A phenylalanine on a surface loop is the landmark of this site on the target, a DNA ligase D 3'-phosphoesterase domain-containing protein from Planctomycetota. Facing it is a helical minibinder of 64 residues. Every structure and binding effect here is predicted from computer models, not measured.

Target: MNGNRFVVQEHTTPEGIHWDLMLERDGVLLTFRLEDEPAQSLGHTVRAVKIFDHPLRFLTYEGPVQKGTGNVRIADRGAYECRSQSEDLLALALDGIVLRGDFTLTRIEGDEWRFSAQNAHERG

Starting binder: MRRELRELAREFRRQFRRFRRQRRRRGRSRELLIEFIYSFLPGEADDPDQDALIDLLFDIVRQQ

Modelled complex:
Amino acid sequence: MNGNRFVVQEHTTPEGIHWDLMLERDGVLLTFRLEDEPAQSLGHTVRAVKIFDHPLRFLTYEGPVQKGTGNVRIADRGAYECRSQSEDLLALALDGIVLRGDFTLTRIEGDEWRFSAQNAHERG
Amino acid sequence: MRRELRELAREFRRQFRRFRRQRRRRGRSRELLIEFIYSFLPGEADDPDQDALIDLLFDIVRQQ
């Protein structure tokens, strides 16, 4: 049917850890690299970079990547619904273990985006 | 086996064209391109069958 799954992949490399929010759409995973832990988006805006679409196997795969120089682990998973979308906006309902509720991905410029829960505060 | 490789190559070429259009230009990233290529593979270390597949994908990238 339509693909309404998402995951957050925790990607560990020798240089550090980052998190990729991956949304199943049109046979691939639309991917946003988060600059902070996904749970931070519940309280404030998290910066994100739109990167290449990932293959669907990342909905379930955990383990080594890049010939073992990195490792991925699923930090969150669930269903999602895209409530509205445009070139610069995705309004999402996420039903994950960590990310639950209404979220927004908003493009600022180029591949630079912001990700937050709809009740998140932008200031301290 | 050979049919599966042809299907992988077709899918990889399609996704690589999308990858290039999504990059703004300039750069960035040989690391990101390498990550993209390896995203089509399981990522196990020291697997000779994967080395041949990796070479195939890099060759496709060179030809595009």

Binder F19, L32, E35 and F36 surround that phenylalanine, target F52. Each mutant is made from, and compared with, the parent, meaning the best design so far. Residues belong to the binder unless marked as the target's.

## Mutant 1

With Q22→N and S39→P, affinity is predicted to fall. Loop residue Q22 grazes target F52, D53 and D111, while S39, in helix 2, rests against target F58. The mutant cannot be placed reliably. Proline lacks a backbone NH and may distort the helix.

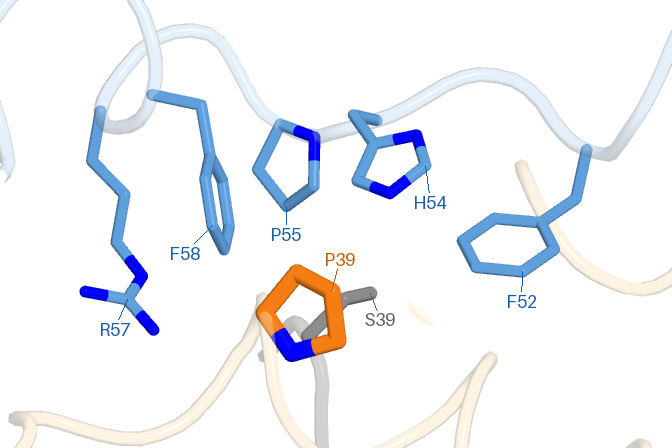
S39→P overlaid on the parent's pose near target F52, P55 and F58, with the old side chain gray, the new one orange and target residues blue. Each close-up shows one of several predicted models, with close polar atoms joined by dashes; a bond that most other predictions lack is treated as absent in the text.

## Mutant 2

Modeling suggests that Q15→K, F40→Y and L41→R cost affinity. In the parent, F40 lies against target P55, Q15 brushes target V28 and D53, and L41 brushes target R57. The new pose is uncertain, but an arginine beside target R57 could be repelled.

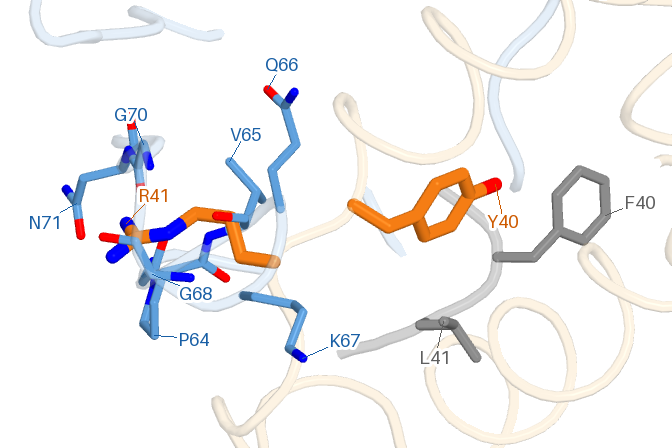
L41→R and F40→Y overlaid on the parent's pose, with target P64, Q66 and K67.

## Mutant 3

Given L32→M and I54→Q, the model expects improved binding. In helix 2, L32 meets target F52, and the longer, flexible methionine also reaches target I51, plausibly covering more nonpolar surface. Position 54, in helix 3, newly grazes target K67.

Elsewhere, Q15 settles against target V28 and R26 against target D111, and E35 no longer sits near the like charge of target D20. This mutant becomes the parent.

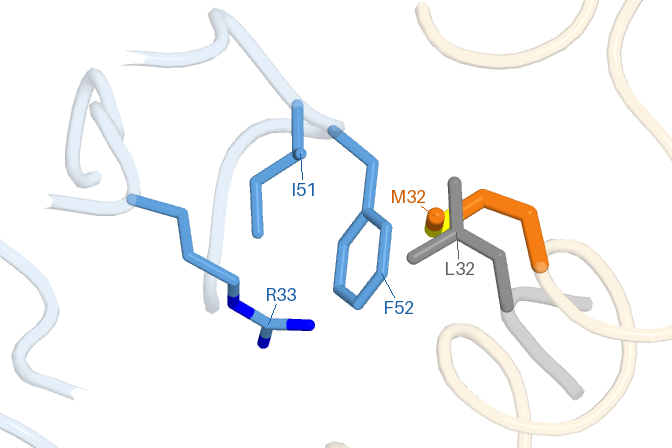
L32→M beside target R33, I51 and F52.

## Mutant 4

Next come R26→H and M32→F, predicted to leave binding about the same. Histidine keeps the loop's contact with target D111, and phenylalanine covers target I51 and F52 as methionine does. The preserved contacts may explain the tie, and the parent stays.

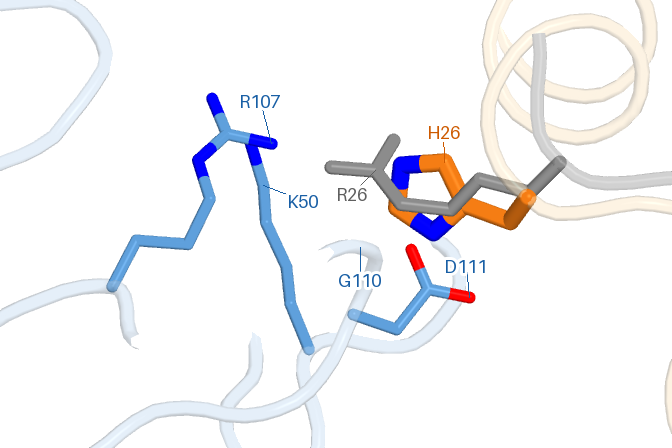
R26→H near target R107 and D111.

## Mutant 5

The predicted effect of Q15→H and R18→P is a large reduction in binding. Both parent residues lean from helix 1 onto target V28, and R18 forms a salt bridge with target D53. No dependable pose emerges. Proline cannot make that bridge and probably disrupts the helix.

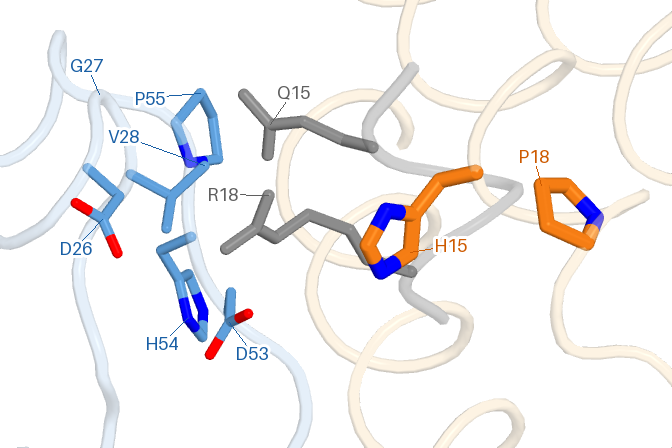
Q15→H and R18→P overlaid on the parent's pose, with target V28 and D53.

## Mutant 6

With P42→V, G43→K and Q54→M, computed affinity appears much lower. The parent's loop hydrogen-bonds through its backbone, P42 to target Y61 and G43 to target K67 and G68, while Q54 skims target K67. The mutant's placement is unresolved. Proline's rigidity and glycine's freedom may be what shape this loop for bonding.

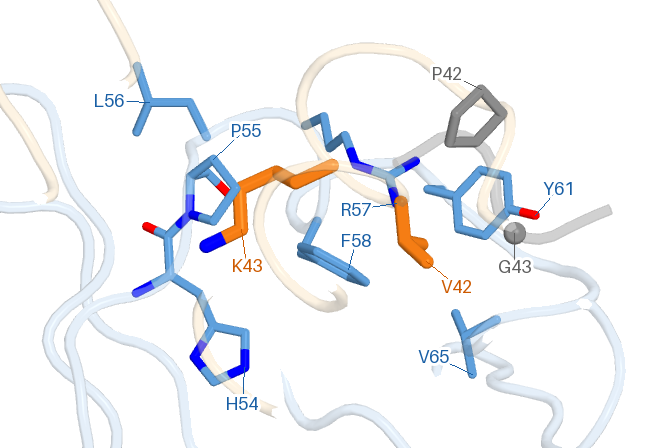
G43→K and P42→V overlaid on the parent's pose, with target R57, F58 and Y61.

## Mutant 7

Should the binder carry F36→Y and F40→V, its predicted affinity drops sharply. These helix 2 rings cover target F52 and P55, respectively. The mutant's pose is unreliable, but tyrosine may push a hydroxyl into a nonpolar contact, and valine may leave a gap.

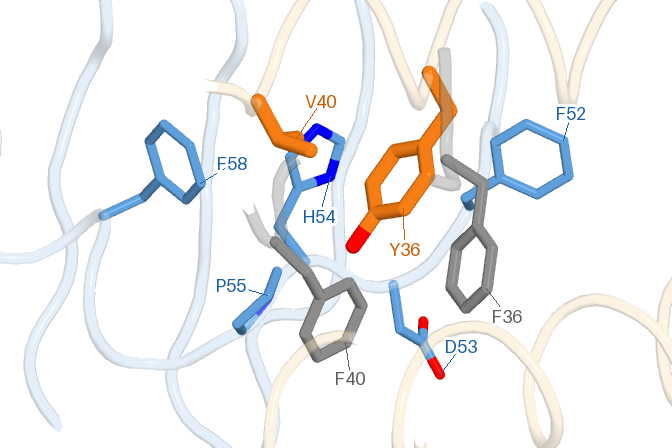
F36→Y and F40→V near target F52, P55 and F58.

## Mutant 8

Upon Y38→A and E44→D, the modeled binder retains its affinity. Y38, in helix 2, lies along target Q66 and K67, whereas alanine only grazes Q66. Loop residue 44 trades glancing contacts for a firmer one with target P64, and A45 and Q50 now meet target K67, perhaps offsetting the lost ring. The parent stays.

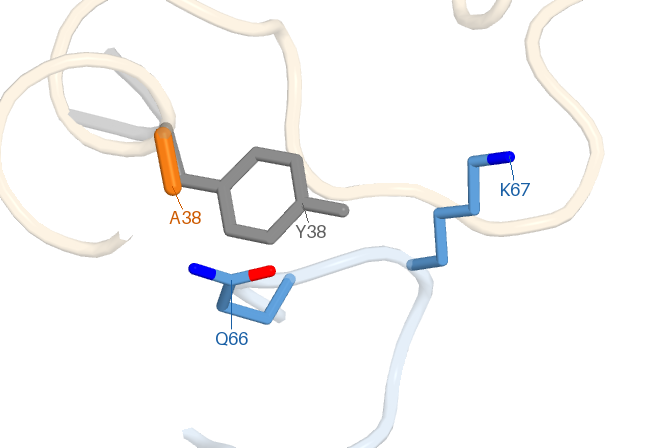
Y38→A beside target Q66 and K67.

## Mutant 9

Given R26→N and E35→N, greatly diminished binding is expected. R26 touches target D111, while E35, in helix 2, lies against target F52 and forms a salt bridge with target R33. The model finds no convincing arrangement. Asparagine, short and neutral, cannot replace that charge pair.

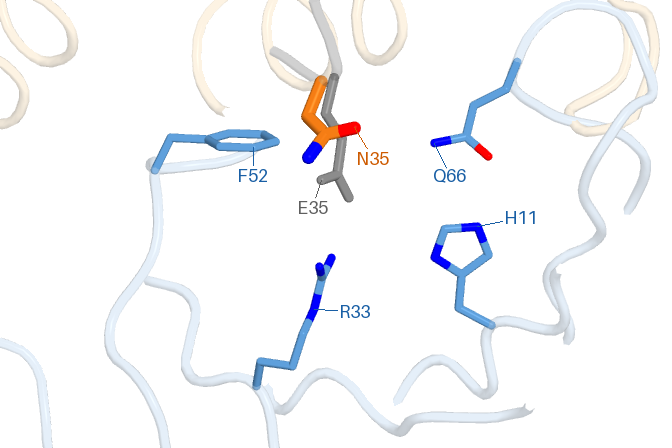
E35→N overlaid on the parent's pose, with target R33 and F52.

## Mutant 10

For R26→V and A45→N, the prediction is reduced binding. Valine offers a short, nonpolar group where R26 meets acidic target D111, and asparagine enlarges a loop residue that skims target K67 and G68. Either could matter, and the pose is too uncertain to tell.

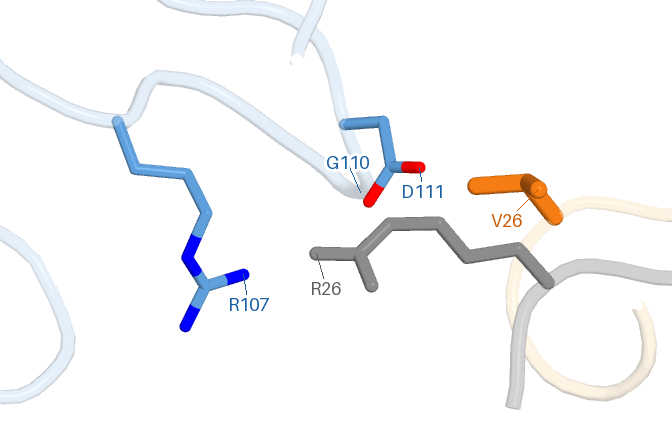
R26→V near target R107 and D111.

## Mutant 11

What Q15→M and M32→F do to predicted binding is improve it. Q15 rests on target V28, and methionine extends that contact across target D53, H54 and P55. F32 keeps the contact with target I51 and F52.

Since M32→F is also part of the neutral mutant 4, the broader reach of M15 is the likelier cause, though it is not tested alone. Both changes pass into the new parent.

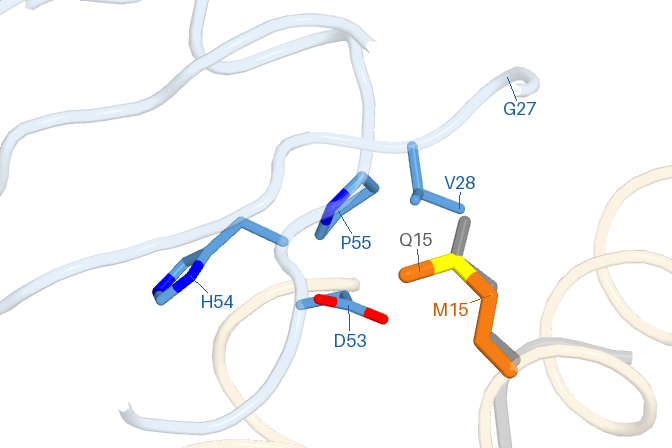
Q15→M beside target V28, D53, H54 and P55.

## Mutant 12

With Y38→H and G43→A, modeled affinity seems lower. Histidine preserves the contacts with target Q66 and K67. Alanine touches target Y61 but loses glycine's backbone bonds to target K67 and G68, and the P42 bond to target Y61 disappears too. Even a methyl group seems enough to unsettle this loop.

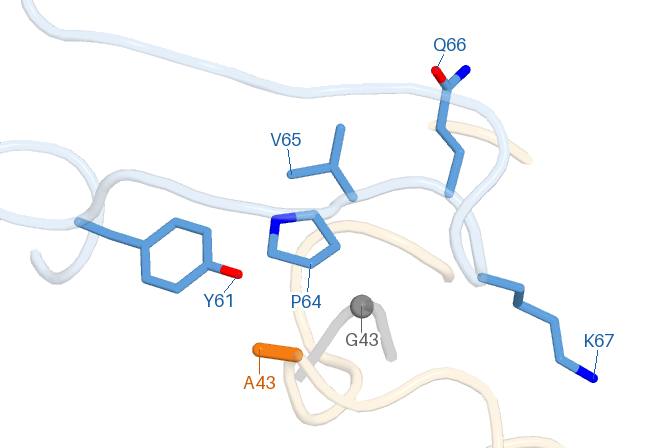
G43→A near target Y61, Q66 and K67.

## Mutant 13

Should the binder carry S29→D, Y38→E and L56→F, its predicted affinity rises greatly. E38 keeps tyrosine's contact with target Q66 but loses the one with target K67. Positions 29, in helix 2, and 56, in helix 3, have no steady target contact before or after.

These contacts do not explain the gain, which could involve overall charge or the binder's own fold. All three changes are carried forward.

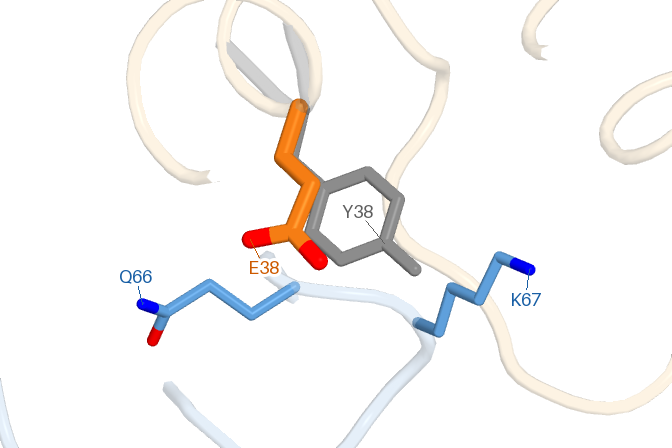
Y38→E beside target Q66 and K67.

## Mutant 14

Modeling suggests a large loss of affinity upon R30→P and E35→Q. Glutamine still lies against target F52 but, being neutral, gives up the salt bridge with target R33. Position 30 stays clear of the target, though proline there may strain helix 2.

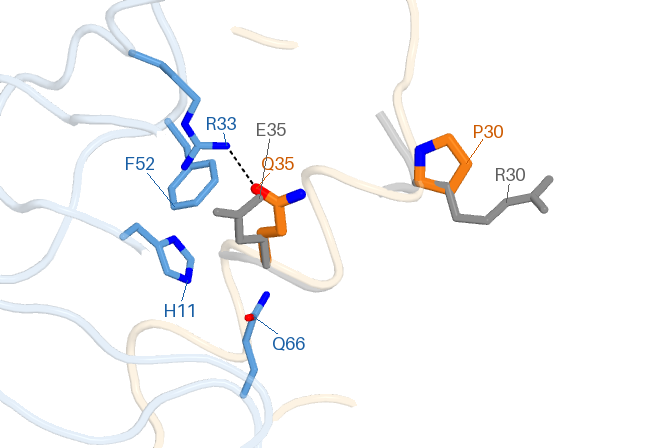
E35→Q and R30→P, with target R33 and F52.

## Mutant 15

Given E35→Q and Q63→E, the model expects diminished binding. Again the contact with target F52 survives and the bridge to target R33 goes. Position 63, in helix 3, has no lasting target contact either way, which points to the lost bridge as the probable cause.

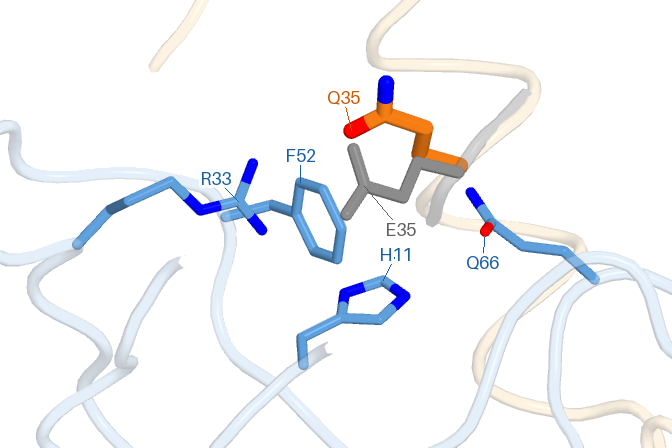
E35→Q with target H11, R33 and F52.

## Mutant 16

Now take R28→G and S39→Y, predicted to reduce binding severely. In this parent, R28 of helix 2 forms a salt bridge with target D111. S39 sits against target F58, and its backbone bonds to target R57. No trustworthy pose results. Glycine removes the charge, and tyrosine may be too bulky for serine's place.

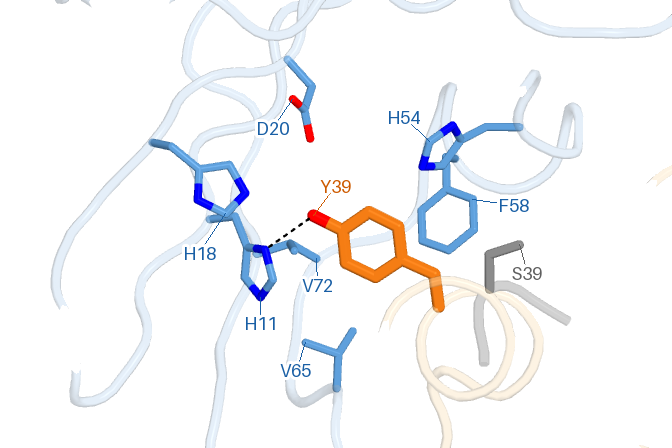
S39→Y near target H54, F58 and V65.

## Mutant 17

The computed effect of R30→P, I34→L and E35→Q is weaker binding. Q35 keeps target F52 and loses target R33, while positions 30 and 34 remain off the interface. The decline is milder than in mutant 14, which differs only in lacking I34→L, but the contacts do not show why.

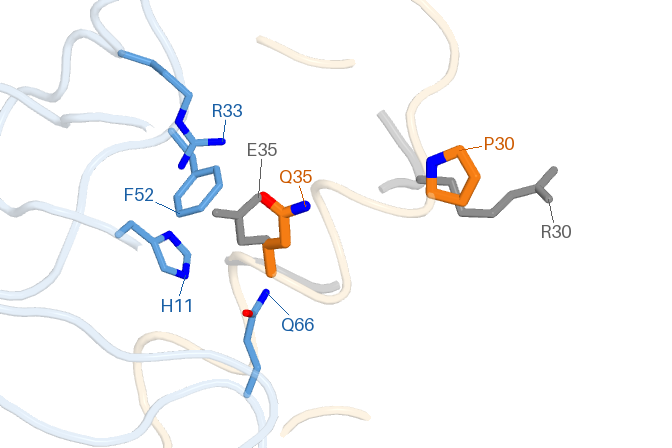
E35→Q and R30→P, with target R33, F52 and Q66.

## Mutant 18

With R28→G and E35→Q, predicted affinity appears lower. G28 loses touch with target D111, and Q35 keeps target F52 without pairing with target R33. Both salt bridges vanish together, so their shares of the loss cannot be separated.

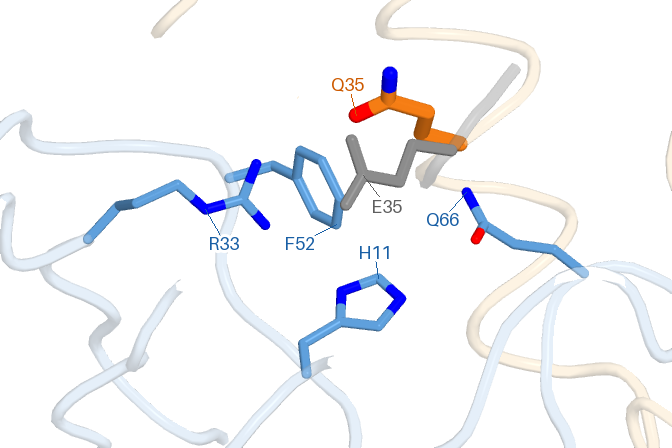
E35→Q near target R33, F52 and Q66.

## What this target wants

The best design is mutant 13, predicted to bind far better than the start and with a confidently modeled interface. It carries Q15→M, S29→D, L32→F, Y38→E, I54→Q and L56→F.

Final binder: MRRELRELAREFRRMFRRFRRQRRRRGRDREFLIEFIESFLPGEADDPDQDALQDFLFDIVRQQ

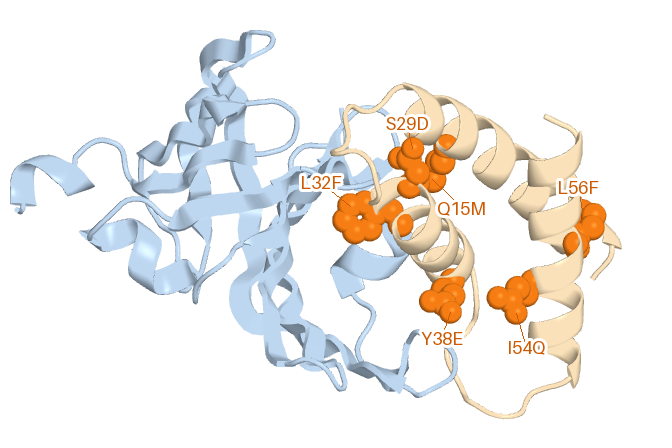
The final complex, with the target pale blue, the binder pale orange and side chains that differ from the start as orange spheres.

The predictions favor a nonpolar center: F19, F36 and phenylalanine or methionine at 32 around target F52, with M15 and F40 against target P55. Around it they favor complementary charges, most clearly E35 opposite target R33, since every mutant that neutralizes E35 fares worse. The final model also pairs R18 with target D53, R23 with target E87, R25 with target E112, R28 with target D111 and D51 with target K67, though none is tested alone.

They also favor a small S39 against target F58 and an intact P42–G43 loop, whose backbone bonds to target Y61, K67 and G68. Position 38 does not appear to need a ring. Because the changes come in groups, the cautions are inferences: avoid prolines within the helices, a side chain at 43, bulk at 39, tyrosine or valine at 40, and breaking the salt bridges.